Designing a nanobody against a SnoaL-like protein

A glycine in a loop of the target offers a binder almost nothing but backbone. Next to it come a methionine and a glutamate, and nearby strands supply a mix of hydrophobic and polar side chains. The target is a SnoaL-like domain-containing protein from Bacteroidota, possibly one domain of a longer chain, and the binder is a 125-residue nanobody. All structures and effects on binding described here come from computer prediction, not from experiment.

Target sequence: MENLKTFFQELYYNFNTRKIDLVIARMTDDVKWANGMEGGYVFRHKGVKEYWTRQFTMIRSNVTPLEIEQEKDLVKIKVHQVVHDLNETLLSDEIVYHYFRMRGDRIAGFDIGKAP

Starting nanobody: QVQLVESGGGSVQAGGSLRLSCAASGTFDLIRIMGWFRQAPGKEREGVAALRLKSGSTYYADSVKGRFTVSLDNAKNTVYLQMNSLKPEDTALYYCAAHFFAYGGGLDPSRYRYWGQGTQVTVSA

Here is the predicted structure of the unmutated complex.
Amino acid sequence: MENLKTFFQELYYNFNTRKIDLVIARMTDDVKWANGMEGGYVFRHKGVKEYWTRQFTMIRSNVTPLEIEQEKDLVKIKVHQVVHDLNETLLSDEIVYHYFRMRGDRIAGFDIGKAP
Amino acid sequence: QVQLVESGGGSVQAGGSLRLSCAASGTFDLIRIMGWFRQAPGKEREGVAALRLKSGSTYYADSVKGRFTVSLDNAKNTVYLQMNSLKPEDTALYYCAAHFFAYGGGLDPSRYRYWGQGTQVTVSA
């Protein structure tokens, strides 16, 4: 059984190294994924892949999970998010919270919030 | 980075109109949300209006709905705030703000990284 910490450590490592097909493989077919850049949501594997592909033409994100909590099917992760443009200019450096709704061993939903 | 320059402030009598402009320069292509904020003496900075640059979605404080309109001129990288039916209570220093991420509410000043220096709006009774 894959534990929660290992699952998300691998997920963020794959995102940070732009191995997005590996990240998307951990999602349900009907995933609803918050669009942190533009607001709103993208849907399904194709929607997430298109969103991240376009994002990587503009910025580089490094997202470090700091604290992981779970209640039932909701996983809350405190993250340190650092974002640069393609010329390495710092655009953002902040603490945010990632919220994952699990369905079985896959991610069905993703939302972003500010620290309380 | 991003520089924001407000203009269009001034003094008007109650019932009058003003149009504020916020010209953006620098890495504007990455900006996803712009907003107008105001601060009166002795009060906290509050959100007035905001615009998501890609979707065109707008947000307004209840106190300005129907009187103020936010809009974008993409060719000039400029956001406008049209202020009609001005009241003495609208007197404040008005700030333009911008950010690279558009998650969350558009009227929360803590969501914005870049700020202009402000332009004064004074509405006399």

Numbering runs sequentially along each chain, with no antibody scheme. The glycine is target G36, followed by M37 and E38. In the starting model, the binder's CDR3 lays F101, A102 and Y103 along this loop, while R32 in CDR1 forms a salt bridge with target E38. Binder F100 and R113 rest against target L91. Each mutant is made from the baseline, the best design so far, and compared with it. Changes always refer to the binder.

The first mutant, K54R+F101M, is predicted to bind more weakly. In the baseline, K54 in CDR2 lies against target E38, and F101 in CDR3 touches target G36, M37, V83 and S92. The mutant has no reliable modelled position on the target, and this comparison cannot divide the blame between the changes.

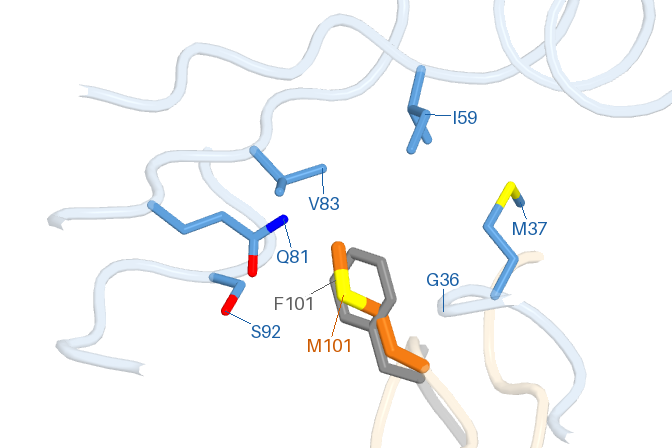
F101M near target G36, M37, V83 and S92, with the old side chain gray, the new one orange and target residues blue. Throughout, dashed lines are the polar contacts of just the one model drawn; only those that persist from model to model count as bonds in the text.

K54R alone also ranks worse. Arginine keeps the positive charge that should suit target E38, yet the model again cannot place the binder with confidence. Charge is evidently not the whole story, and this change is enough to cause a setback without F101M.

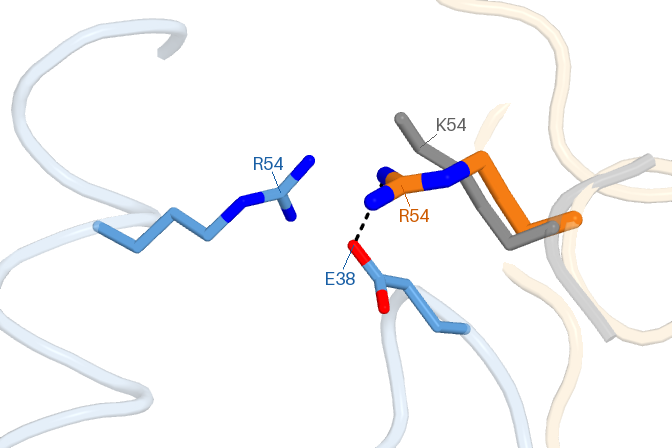
K54R with target E38 and R54.

Y103H is disfavored by the calculation. The CDR3 tyrosine lies against target G36, V96 and I112 and hydrogen bonds to E94. Histidine is shorter and less hydrophobic, so it may be unable to do both jobs, although the mutant's placement is too uncertain to confirm this.

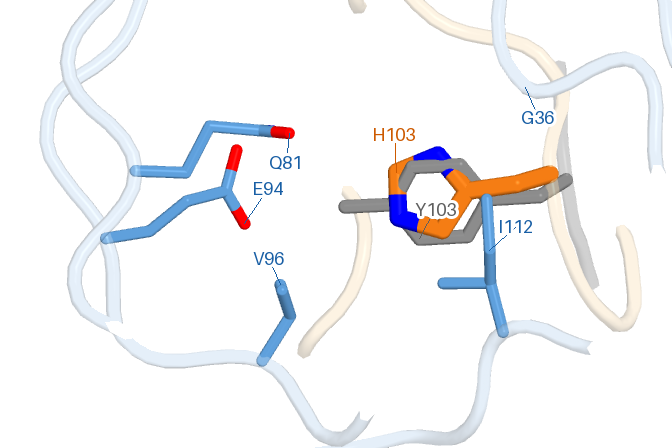
Y103H among target G36, E94, V96 and I112.

G104N, one step further along CDR3, ranks worse. The glycine has no persistent contact with the target, and no dependable complex emerges with asparagine. Contacts do not explain the result, but the loop may need glycine's flexibility or small size.

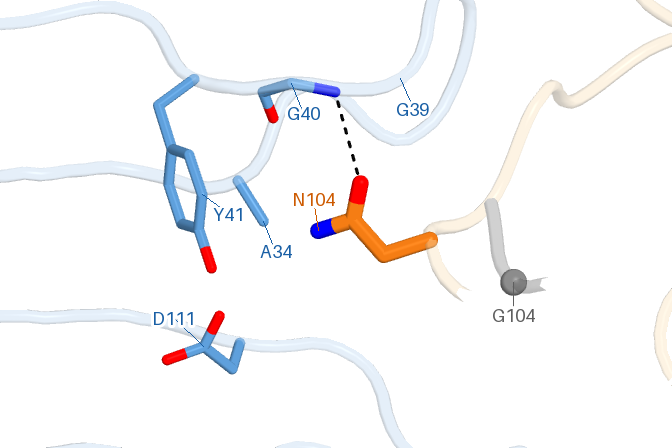
G104N near target A34, G39, G40 and Y41.

A102L is predicted to bind far more weakly. The CDR3 alanine forms backbone-to-backbone hydrogen bonds with target G36 and M37 and touches E38. With leucine, the binding arrangement becomes uncertain. Backbone pairing requires a close approach, which a bulky branched side chain plausibly obstructs.

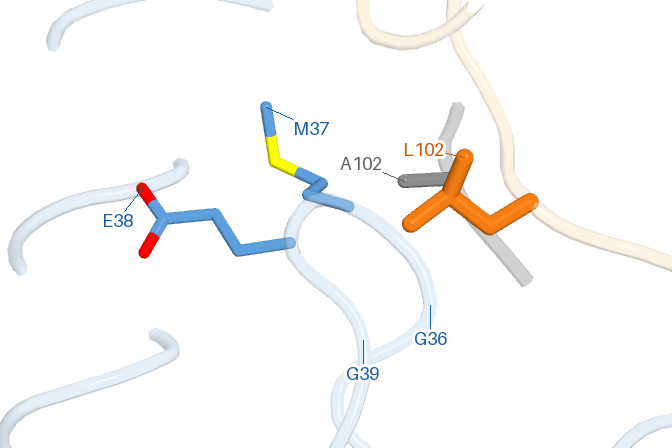
A102L beside target G36, M37, E38 and G39.

R113L is predicted to bind more tightly. The CDR3 arginine touched target L91 and hydrogen bonded to its backbone, whereas leucine nestles against both L90 and L91, a natural match between hydrophobic side chains. Hydrogen bonds also appear from binder T27 to target D85, Y103 to Q81, and Y114 to the backbone of L90. Meanwhile binder L30, R32 and K54 lose their packing against target L91, M37 and E38, respectively. The benefit may therefore reflect a wider resettling of the interface. R113L enters the baseline.

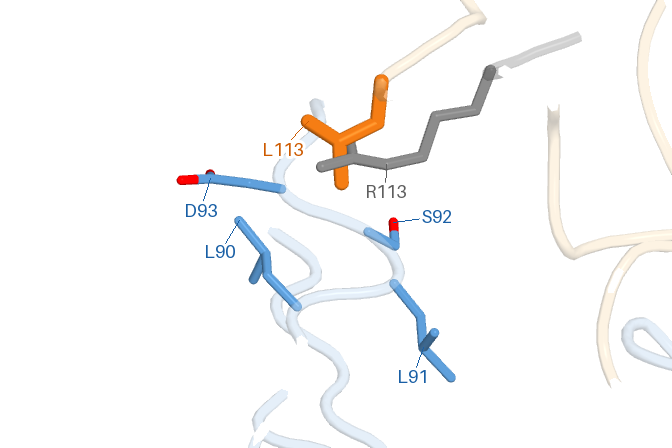
R113L beside target L90, L91, S92 and D93.

F101M, now on its own, ranks about the same and is not kept. Methionine only grazes target G36, Q81, S92 and E94, where phenylalanine made firmer contact with G36, M37, V83 and S92. Binder A102 loses its hydrogen bond to target M37 and Y103 its bond to E94, while L113 gains contact with S92. Visible losses need not add up to a poorer prediction.

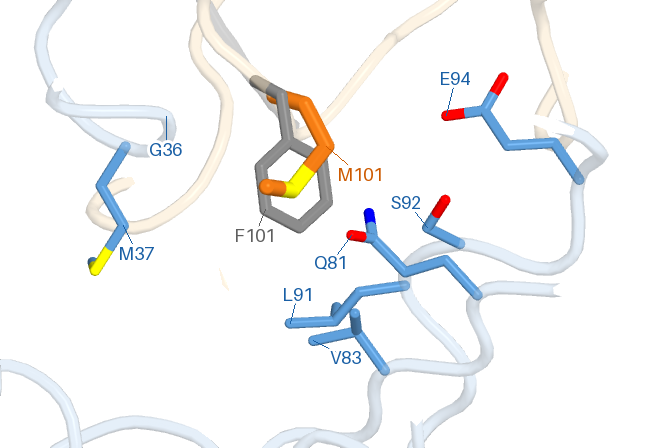
F101M among target G36, M37, Q81, V83, S92 and E94.

The calculation favors I33V+G105D. Position 33 in CDR1 has no lasting target contact with either side chain. In CDR3, the new aspartate brushes target K114, an opposite charge, where glycine had no steady partner. Elsewhere, binder R32 regains target M37, Y103 settles against E94 and L113 reaches S92, while T27 loses its bond to D85 and Y114 its packing on L90. The gain could be largely indirect, and neither change can claim it alone. Both are carried forward.

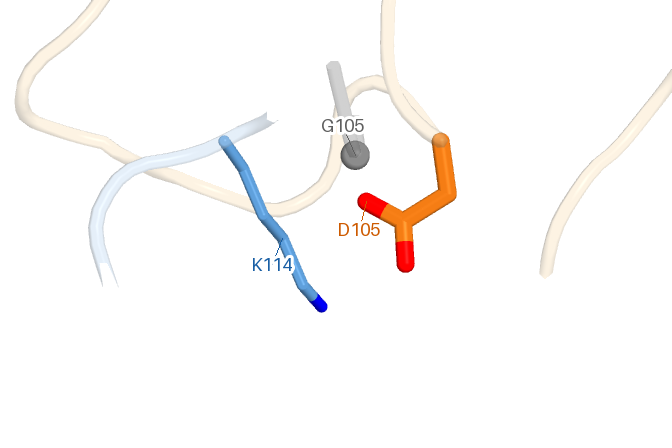
G105D with target K114.

Y103S is predicted to bind more weakly. By now the tyrosine lies against target G36, E94 and I112 and hydrogen bonds to Q81 and E94. Serine merely skims G36, and binder F101 loses touch with target I59. A new backbone hydrogen bond from binder Q1 to target T89 does not compensate. As with histidine, the likely problem is reach: a hydroxyl helps only if it arrives at its partners.

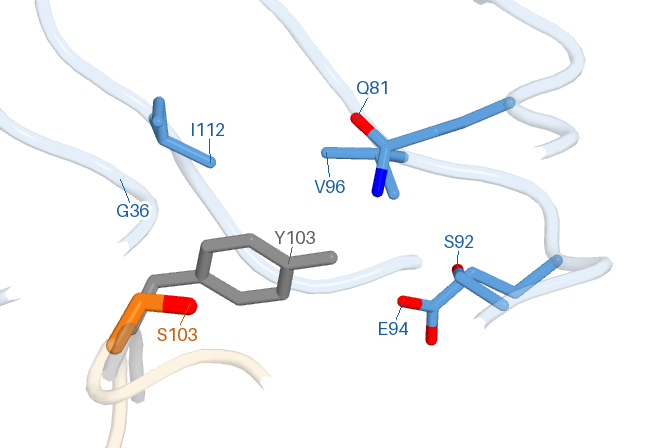
Y103S among target G36, Q81, E94 and I112.

F101Y ranks far worse. The ring still meets target G36, M37, V83 and S92, but no longer I59, and binder Y103 loses its packing against target E94. These modest differences hardly explain so large a drop. One possibility is that the rigid ring holds its added hydroxyl where there is no room or bonding partner for it.

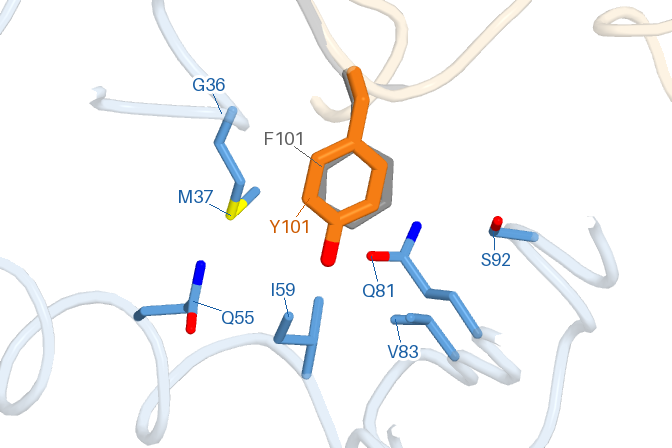
F101Y among target G36, M37, I59, V83 and S92.

A102Y is disfavored. Tyrosine spreads over target M37, E38 and G39 and keeps the backbone bond to G36, but the one to M37 disappears. Binder R32 gains a hydrogen bond to the M37 backbone while losing its packing on E38, and binder Y103 and L113 lose packing on target E94 and S92. Bulk here seems to disturb the neighbors, although size alone cannot explain why leucine fares worse still.

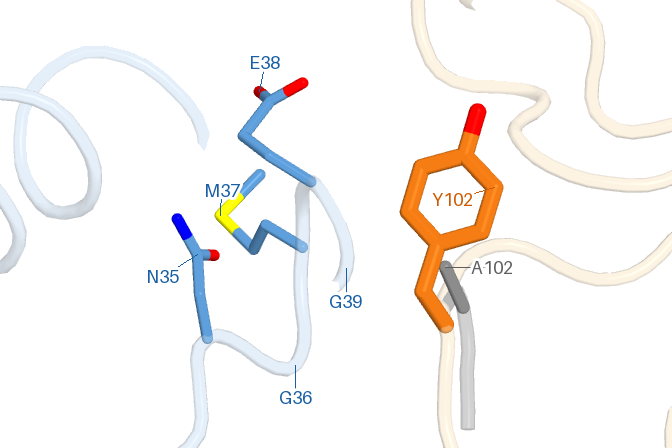
A102Y beside target G36, M37, E38 and G39.

With F101G, predicted binding weakens. Removing the ring gives up target M37, I59, V83 and S92 and leaves only a faint touch on G36. Binder A102 loses its backbone bond to target M37, though R32 gains a bond to that backbone. The position appears to need a side chain that occupies some of this space.

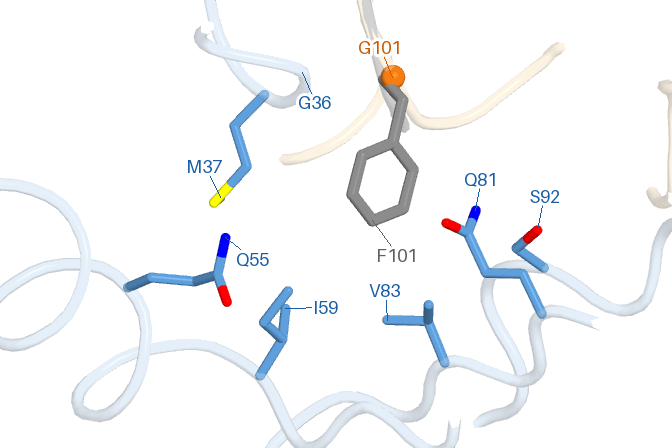
F101G among target G36, M37, I59, V83 and S92.

R32N+F101V is strongly disfavored by the calculation. Baseline R32 lies against target M37 and E38 and forms a salt bridge with E38, despite the like charge of target R54 nearby. Asparagine removes the binder's charge, while valine shortens the hydrophobic side chain at 101. No trustworthy complex results, and either change or both could be responsible.

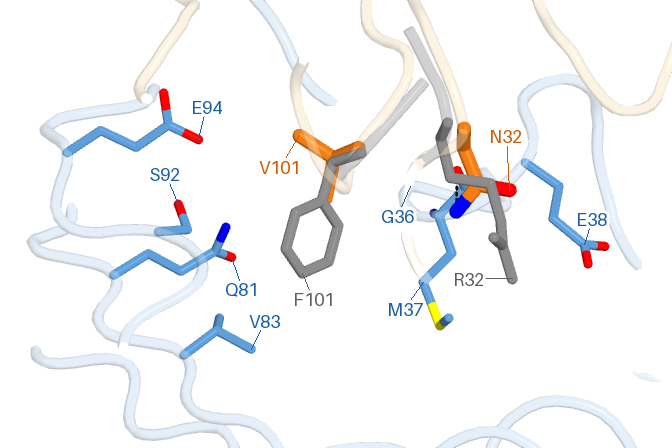
R32N+F101V near target G36, M37, E38, V83 and S92.

A102S leaves the ranking essentially unchanged. Serine preserves the backbone pairing with target G36 and M37 and the contact with E38. It adds a hydrogen bond to the M37 backbone, and binder Q1 gains one to target T89. A small side chain seems to fit, but the new bonds may only repay the cost of shedding water. Alanine stays.

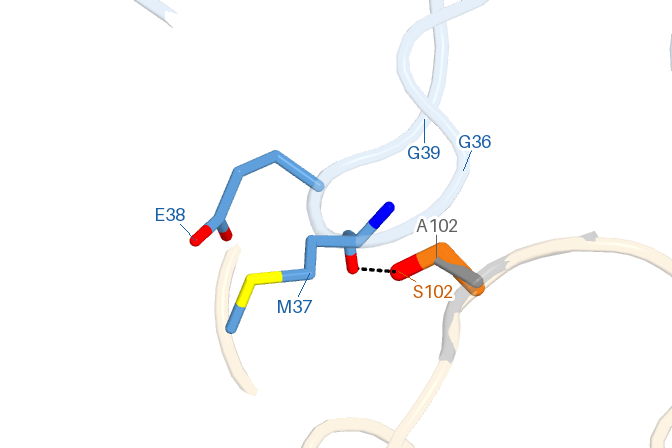
A102S beside target G36, M37, E38 and G39.

L30F+R111K is predicted to bind much more weakly. In the baseline, L30 in CDR1 touches target M58 and D85, and R111 in CDR3 forms a salt bridge with target E94. The model finds no convincing placement for the mutant. Phenylalanine could crowd its site, or lysine could miss arginine's bonding geometry, but the two effects cannot be separated.

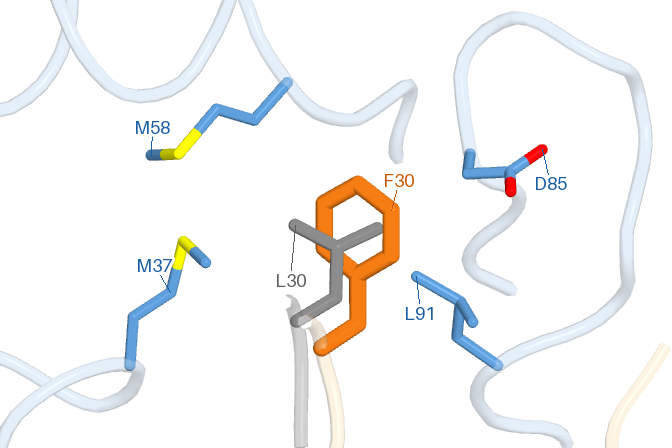
L30F near target M37, M58, D85 and L91.

H99L ranks better. The CDR3 histidine made only glancing contact with target E94, and leucine has no steady partner on the target, so contacts do not account for the gain. Leucine may help support the shape of the binder's own loop. The change joins the baseline.

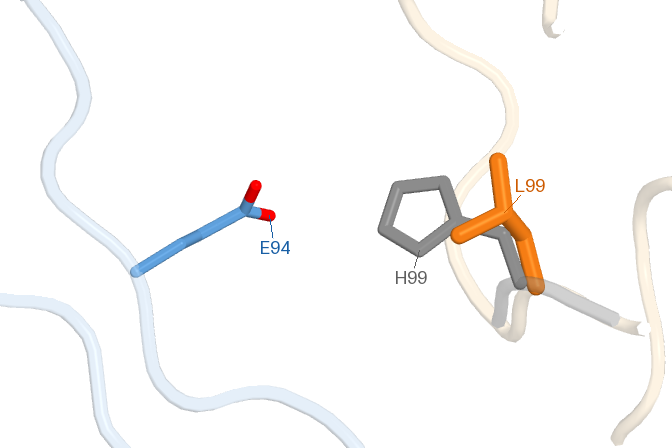
H99L with target E94.

K54R+L113R is disfavored. Arginine at 54 turns a marginal contact with target E38 into a salt bridge, and binder D105 gains packing against target K114. Arginine at 113 keeps target L90 but loses S92. Each arginine has already fared worse in a single-change comparison, so both may contribute, and the new salt bridge does not rescue the pair.

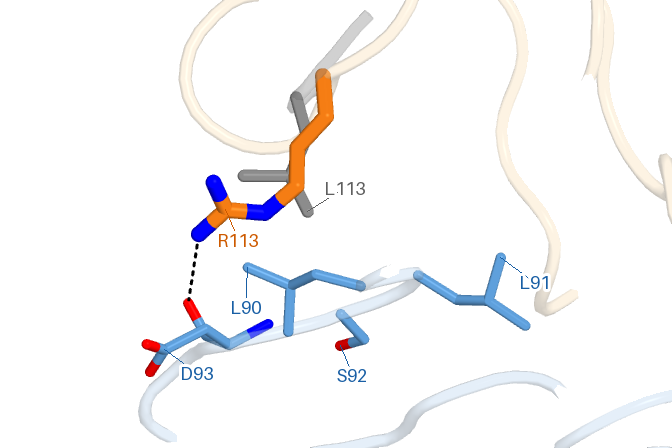
L113R beside target L90, L91, S92 and D93.

F101R makes no clear difference to predicted binding and is not adopted. Arginine gives up phenylalanine's packing on target M37, I59, V83 and S92, touching G36 and hydrogen bonding to Q81 instead. Binder Y103 loses its own bond to Q81. Like methionine, arginine is long and flexible, which may let it find an alternative fit that tyrosine cannot.

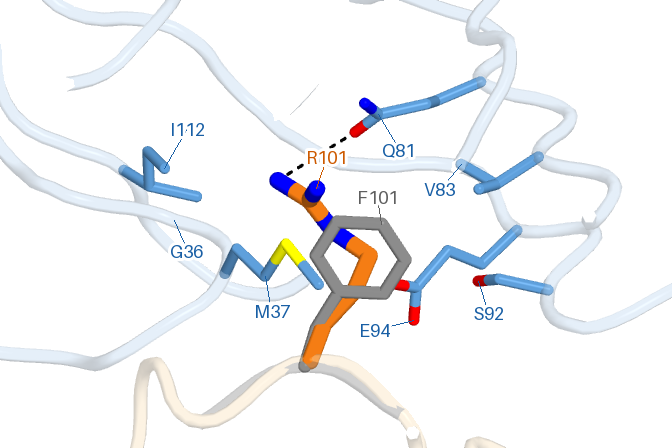
F101R among target G36, M37, Q81, V83 and S92.

The best design overall carries I33V+H99L+G105D+R113L. It ranks far better than the starting nanobody, and its interface is predicted with confidence.

Final nanobody: QVQLVESGGGSVQAGGSLRLSCAASGTFDLIRVMGWFRQAPGKEREGVAALRLKSGSTYYADSVKGRFTVSLDNAKNTVYLQMNSLKPEDTALYYCAALFFAYGDGLDPSRYLYWGQGTQVTVSA

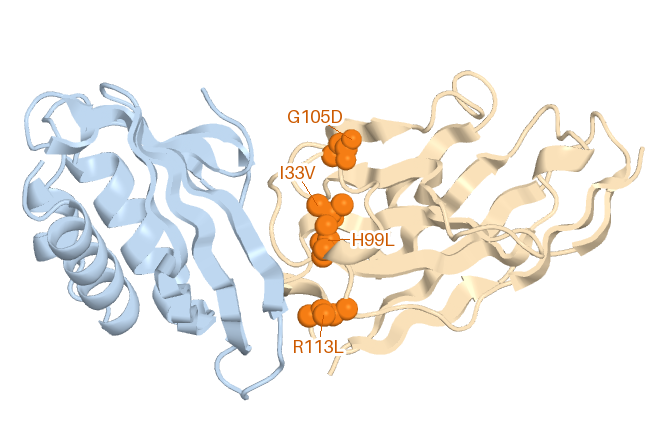
The final complex, with the target pale blue, the binder pale orange and side chains that differ from the start shown as orange spheres.

The predictions favor a binder whose CDR3 pairs its backbone with target G36 and M37, using a small residue, alanine or serine, at 102. They favor tyrosine at 103, long enough to reach target V96 and I112 while hydrogen bonding to Q81 and E94. At 101, phenylalanine covers target M37, I59, V83 and S92, and flexible methionine or arginine does about as well. At 113, leucine against target L90 and S92 is preferred to arginine. Leucine at 99 and the pair V33 and D105 are also favored, possibly for indirect reasons.

Around this center, the model has binder R32 and R111 forming salt bridges with target E38 and E94, L30 against M58, F100 against L91, and Y114 bonded to the L90 backbone. None of these is tested alone, so their individual worth is uncertain. The predictions advise against leucine or tyrosine at 102, histidine or serine at 103, tyrosine or glycine at 101, asparagine at 104, arginine at 54, and the combinations R32N+F101V and L30F+R111K.